# A minibinder against an Actinomycetota transcriptional repressor

Target sequence: MPTSDQPSTLAVGPSTAAAVLPAMAARDLRLTRHRSAILAVLDGADRPLTTDEIVERSGVPTSTAYRNLAELVDAGVVARVAAAGGDRHELAEPYSASRHHHHLVCVDCGVVTDFEPSRELERLIDREVAALLADHGFEPTEHLFDVRGRCRDCQTR

Starting binder, 64 residues: MFEELGLTEEELKDIKDNDYDKQYKVMVKIYERLKKLSPEERREAIEKAKKVFPKEFIKYLEKQ

A model of the two together, with the target as the first chain:
Amino acid sequence: MPTSDQPSTLAVGPSTAAAVLPAMAARDLRLTRHRSAILAVLDGADRPLTTDEIVERSGVPTSTAYRNLAELVDAGVVARVAAAGGDRHELAEPYSASRHHHHLVCVDCGVVTDFEPSRELERLIDREVAALLADHGFEPTEHLFDVRGRCRDCQTR
Amino acid sequence: MFEELGLTEEELKDIKDNDYDKQYKVMVKIYERLKKLSPEERREAIEKAKKVFPKEFIKYLEKQ
């Protein structure tokens, strides 16, 4: 949250910056104050955020936020998560050690939260995915495991 | 005066430049150097950095 009446002074942390700067440079993207603020918001979030939430937390103007998020997604720095009420955004997995590729997505309100499946389930998924090359001639590069349902708030309305 | 942080004279000029990208790249380099210092050496380096870097960058150096 801002600590004064002035616009946000958010800046992406140096560890995250070191990871994302090479990917940005590969797409001729410079680290601007607006991009740094957006990345800082995403780095500090505990869930994928809507563009409106990013605008509110970063202080970046709305049109600028949409444009920069699109560019950061295209560069592979930010991941887009489809949900009701509009896409959510988070740092792409390589750039956040605390990020998961597993989500709970509310089909009513669109809230997206991270979840960690059991270790046993993760091992089973990894084993099945690893077999795809041999069994189907398909080389996997990633997998997604999202669960769609209704959040607690939507269940009680 | 900041040779223990691995900065060249050109990088010192970049810190004073109004180019956010250049300033941030130098800050990342300093951050990596500070991680290798003892706690006492780190405190001394941060005090020197406060005289040159913007407050937003110092905040990150102190937290890390």

The site combines a target loop near the N-terminus, the helix beginning at P14, and a polar patch from R30 to S36. The binder meets it mainly through helices 2 and 4. All structures and binding effects here are computational estimates, and none has been tested experimentally.

Each candidate is compared with the parent sequence, the best design up to that point. Swaps always refer to binder residues.

## The polar patch and neighboring contacts

The first candidate combines Y20I, Y31I and E56R. Y20 lies against target L31, T32 and R33 and hydrogen-bonds to S36, Y31 covers target P14 and S15, and E56 forms a salt bridge with target R33. Predicted affinity falls, with no reliable binding pose. Arginine facing R33 may cause repulsion, although the three effects cannot be separated.

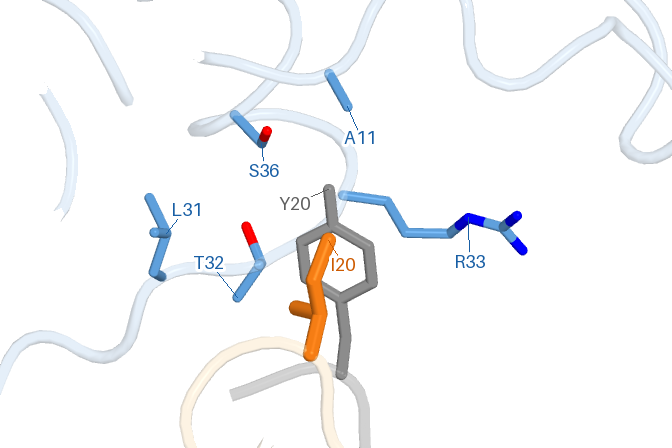
Y20I near target L31, T32, R33 and S36, with the old side chain gray, the new one orange and target residues blue. Only one of the repeated predictions is pictured each time, with dashes for its possible hydrogen bonds; the description keeps to bonds found in a majority of the models.

D19F, Y20D and D21E replace Y20 and the flanking aspartates, both salt-bridged to target R30. D21 also hydrogen-bonds to the backbone of target L31. Modeled affinity falls and the pose is uncertain. Phenylalanine cannot form a salt bridge, aspartate offers little packing surface, and glutamate may reach too far.

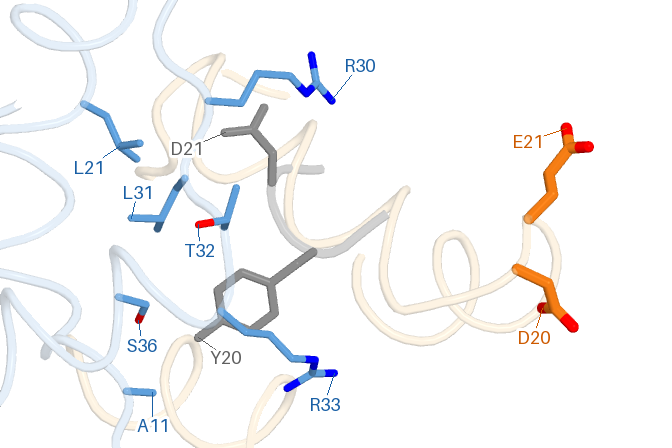
Y20D and D21E overlaid on the parent pose, near target R30, L31 and R33.

D21S, E32Q and E56Y remove the acids paired with target R30 and R33, plus one that grazes target A18. Predicted affinity drops, and no clear binding mode emerges. Losing two salt bridges is a plausible cause.

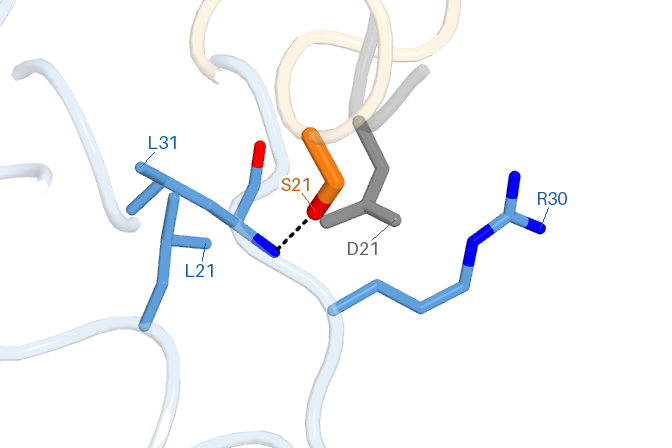
D21S beside target L21, R30 and L31.

## The loop around target V12

Y24P and M27Q alter helix 2. Y24 contacts target A11, V12, A17 and L31 and hydrogen-bonds to the V12 backbone, while M27 rests on target P14. Computed affinity falls, leaving the placement unresolved. Proline removes the ring and hydroxyl and may distort the helix, while glutamine makes a greasy contact polar.

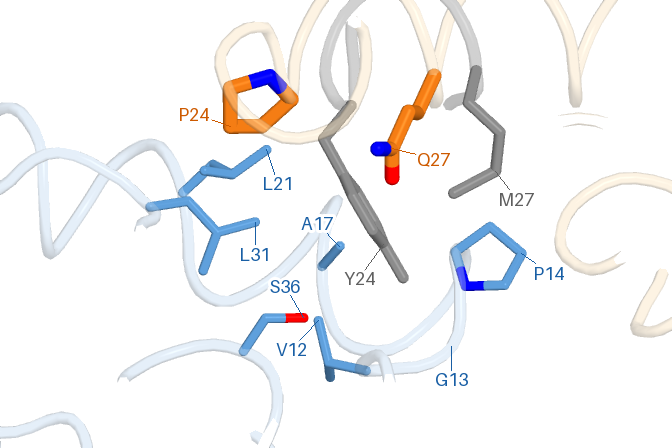
Y24P and M27Q overlaid on the parent pose, near target V12, P14, A17 and L31.

The next candidate pairs D21P with Y60Q. D21 holds target R30 and L31, while Y60, on helix 4, lies along target A11 to P14 and hydrogen-bonds to the A11 backbone. Predicted affinity declines, with no dependable pose. Losing either the charge or the broad aromatic face could be responsible.

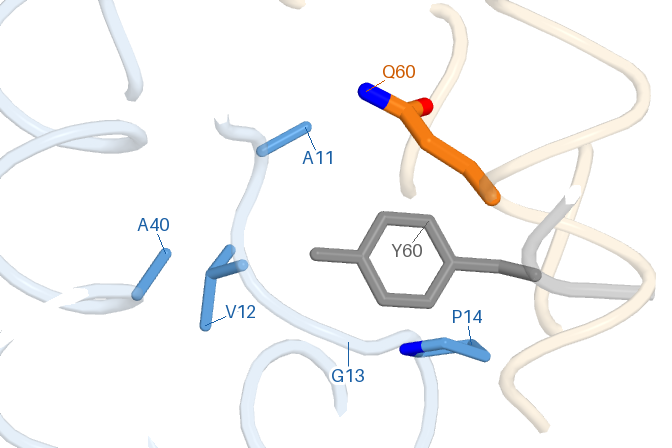
Y60Q overlaid on the parent pose, beside target A11 to P14.

## Around target L10

Y20I alone removes the ring spanning target L31 to R33 and its hydrogen bond to S36. Predicted affinity rises, and this becomes the parent sequence. In a shifted pose, I20 contacts target T9, L10, T32 and R33. Binder Y24 gains packing with target L10 and hydrogen bonds to S36 and the A11 backbone, while binder M27 loses target P14 and Y60 loses target A11. The compact, branched side chain probably lets the loop settle closer to Y24. The first candidate's decline therefore likely involves its other swaps.

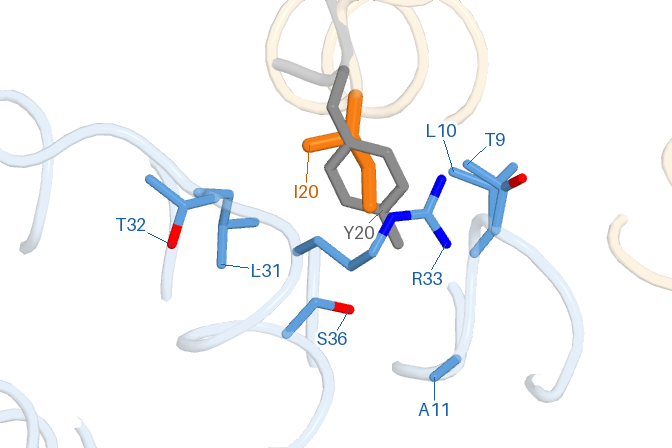
Y20I among target T9, L10, T32 and R33.

F57Y adds a hydroxyl to a helix 4 ring that rests on target L10. Modeled affinity falls, so the swap is set aside. Y57 makes no stable contact, binder M27 and Y60 both lose target L10, and Y60 loses its hydrogen bond to the target V12 backbone. In this sequence, the hydroxyl seems to unsettle the cluster around the leucine.

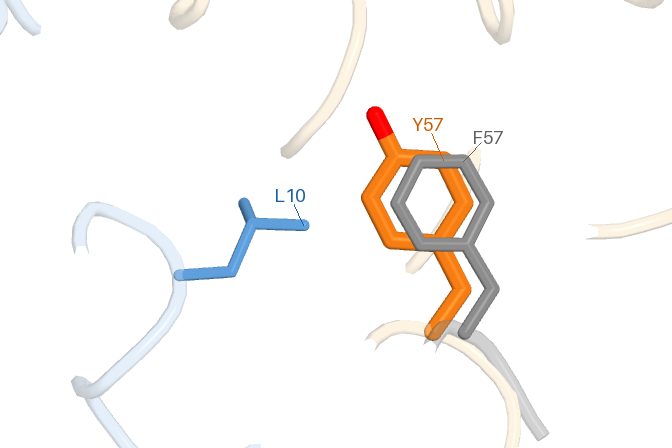
F57Y beside target L10.

Y24I, Y31L and Y60F replace three tyrosines. Y24 hydrogen-bonds to target A11, V12 and S36, Y31 touches target P14, and Y60 covers target L10, G13 and P14 while bonding to the V12 backbone. Predicted affinity falls sharply, and the complex cannot be placed reliably. The new side chains are hydrophobic but lack hydroxyls, suggesting that packing alone cannot hold this exposed backbone.

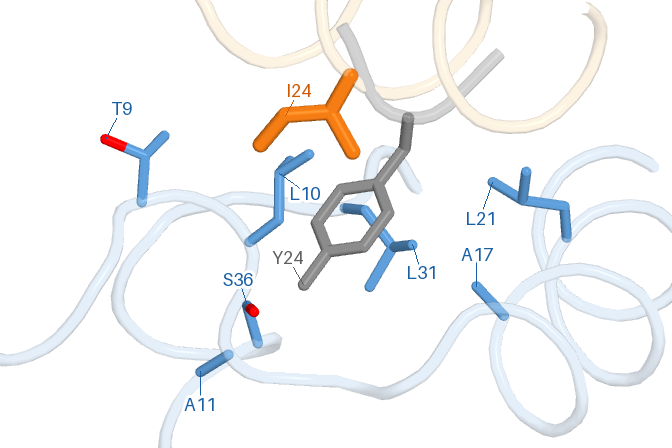
Y24I overlaid on the parent pose, near target L10, A11, A17 and S36.

E32R, F57R and Y60F change a slight contact with target A18 and two rings lying against target L10. Computed affinity drops steeply, with no convincing pose. Arginine is probably a poor partner for leucine, and position 60 again loses its hydroxyl.

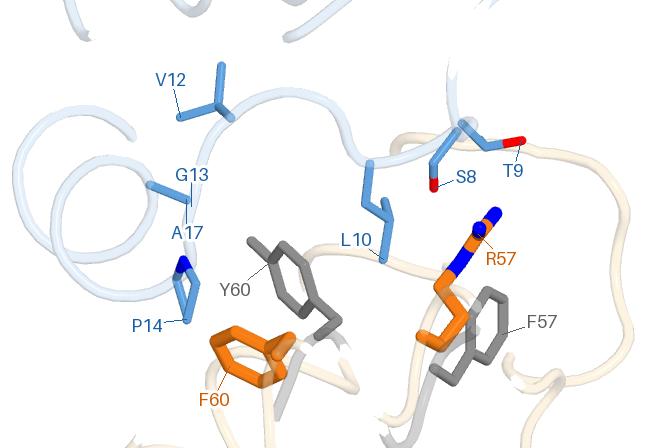
Y60F and F57R overlaid on the parent pose, near target L10, V12 and P14.

Q23E is combined with F57Y. Q23 only brushes target T9 and L10, while F57 sits against that same L10. Predicted affinity rises, and both swaps enter the parent sequence. E23 now lies against target L10, and Y57 grazes target S8. Since F57Y alone is unfavorable, the gain likely comes from Q23E or from the pairing, perhaps with E23 taking over contact with the leucine.

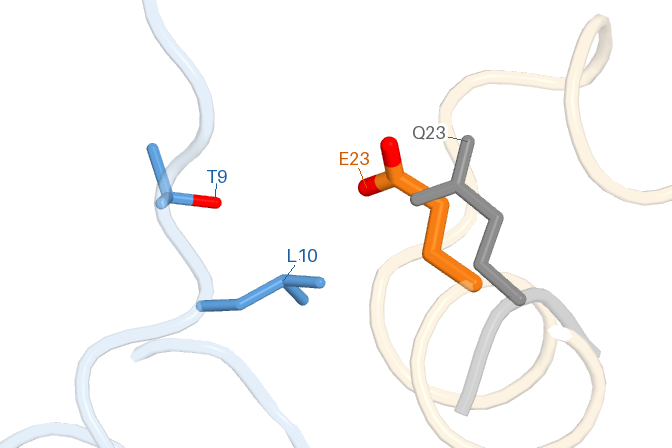
Q23E beside target T9 and L10.

## The target helix and N-terminal segment

E11D and I15L in helix 1 accompany V28A in helix 2. E11 has no lasting contact, I15 touches target P2, and V28 meets target A17, A18 and L21. Predicted affinity rises substantially, and all three are carried forward. D11 and L15 make no stable contacts, and A28 keeps only target A18. Binder E23 gains hydrogen bonds to the side chain and backbone of target S8, I20 trades target T9 for S8, and E56 loses target S8. A smaller residue 28 may let the helices sit closer, but no swap can be credited individually.

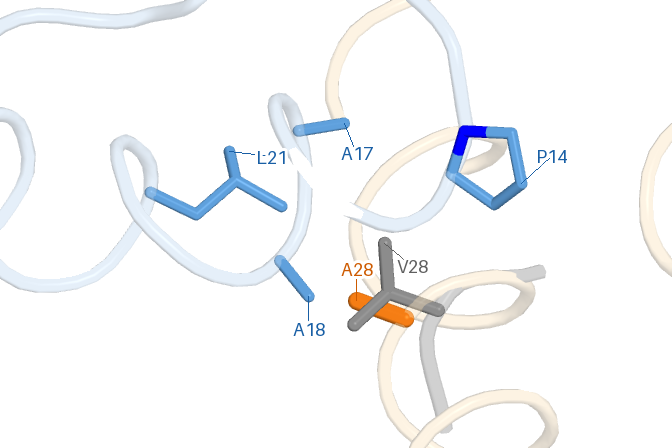
V28A facing target A17, A18 and L21.

Y31F, E56Q and Y60R alter contacts with target P14 and S15, target P7, and the target's L10 to P14 stretch, respectively. Modeled affinity falls markedly, and the pose is ambiguous. Arginine probably cannot reproduce Y60's combination of flat packing and backbone bonding, though the other swaps may contribute.

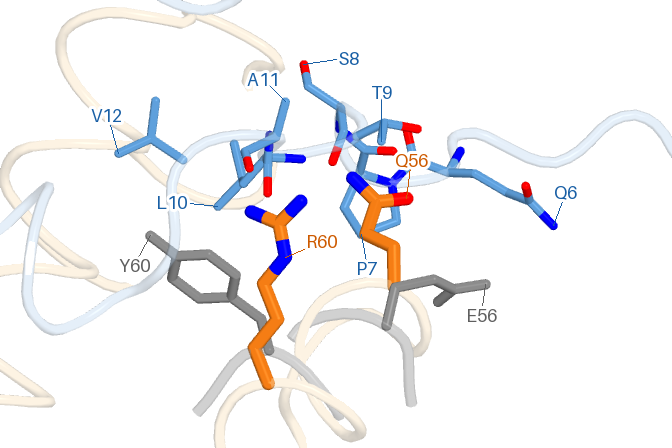
Y60R and E56Q overlaid on the parent pose, along target P7 to V12.

D21Y and E23Y replace the acids that engage target R30 and L31 and target S8. The result is a large fall in predicted affinity, without a well-defined complex. The bulky neutral rings forfeit a salt bridge and likely disrupt closely fitted hydrogen bonds.

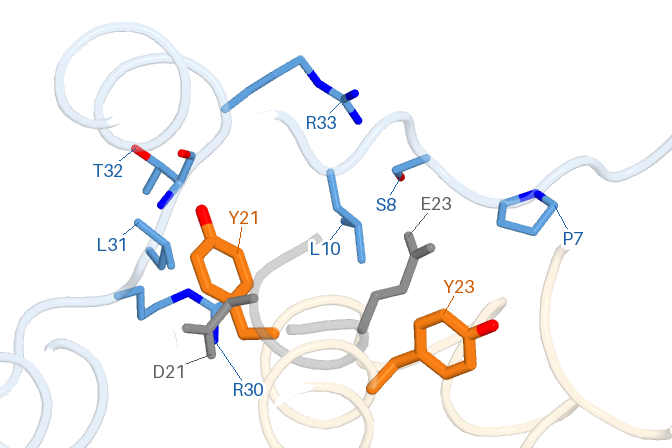
D21Y and E23Y overlaid on the parent pose, near target S8, R30 and L31.

Y57L and Q64L change a ring now resting on target P7 and a terminal residue that skims target P14 and S15. Computed affinity falls heavily, with no trustworthy pose. Proline often stacks well on aromatic rings, which leucine cannot imitate, but these modest contacts do not fully explain the drop.

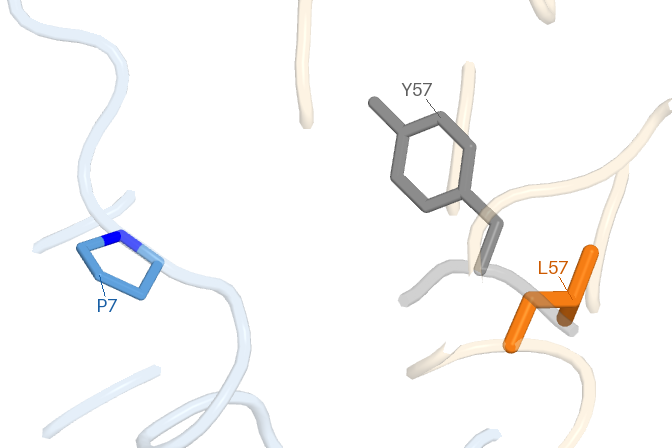
Y57L beside target P7.

A28V and Y31T modify the side chains facing target A18 and target P14 and S15. Predicted affinity falls sharply. V28 still meets target A18, but T31 only grazes target P14, and binder E32 loses target A18. Threonine appears too short to cover the start of the target helix, and valine may hold that helix farther away.

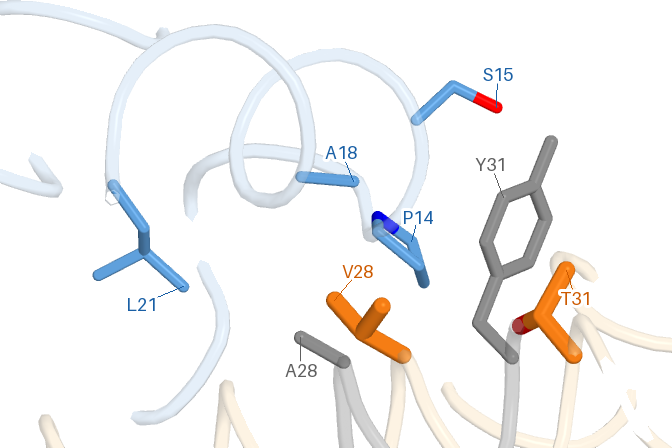
A28V and Y31T facing target P14, S15, A18 and L21.

I20L and E56G replace the residue nestled among target S8, L10, T32 and R33 and one touching target P7. Modeled affinity drops greatly. The pose shifts, leaving L20 in faint contact with target A17 and L21 and G56 without a stable partner. Binder M27 loses target L10, and binder P54 loses target P7. Leucine's different branching may fit poorly, or glycine may loosen helix 4.

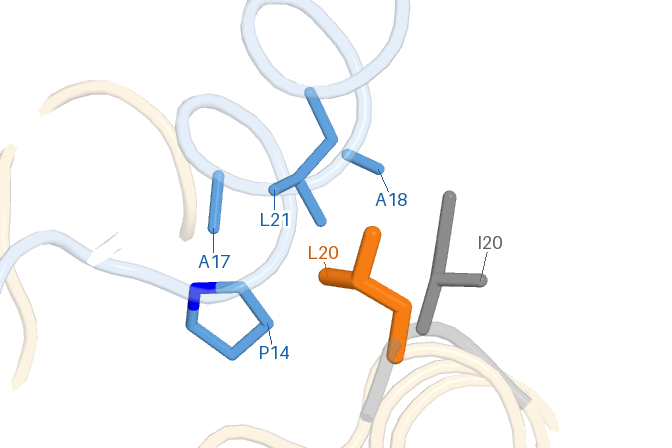
I20L with the parent binder overlaid on the new pose, near target A17, A18 and L21.

## What the predictions favor

The best design carries E11D, I15L, Y20I, Q23E, V28A and F57Y. Its interface is modeled with confidence, and its predicted affinity is far above that of the starting binder.

Final sequence: MFEELGLTEEDLKDLKDNDIDKEYKVMAKIYERLKKLSPEERREAIEKAKKVFPKEYIKYLEKQ

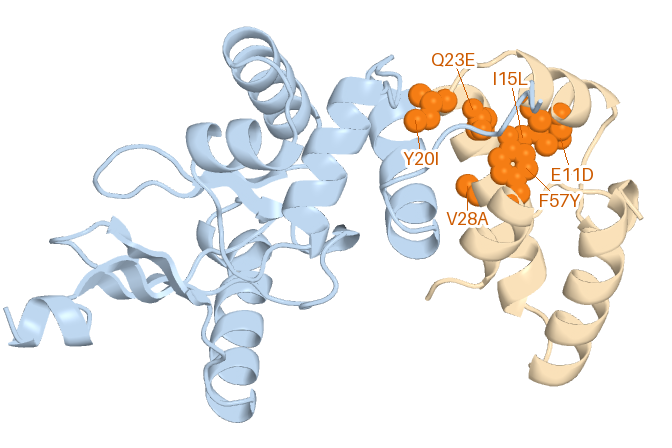
The final complex, with the target pale blue, the binder pale orange and side chains that differ from the start as orange spheres.

The predictions favor tyrosines at binder positions 24 and 60, which both pack against the target loop and hydrogen-bond to its backbone. Target L10 sits among binder I20, Y24, M27 and Y60, and position 20 does better with isoleucine than tyrosine. Acidic residues suit positions 19 and 21, opposite target R30, and position 23, opposite target S8. The target helix appears to prefer alanine at binder position 28 and tyrosine at 31. A ring at position 57 covers target P7, though tyrosine is favored there only alongside E23.

The models argue against removing these acids or rings, placing proline or glycine in the contacting helices, and adding arginine along helix 4. Most of these preferences rest on combined swaps, so they are less certain for any single position.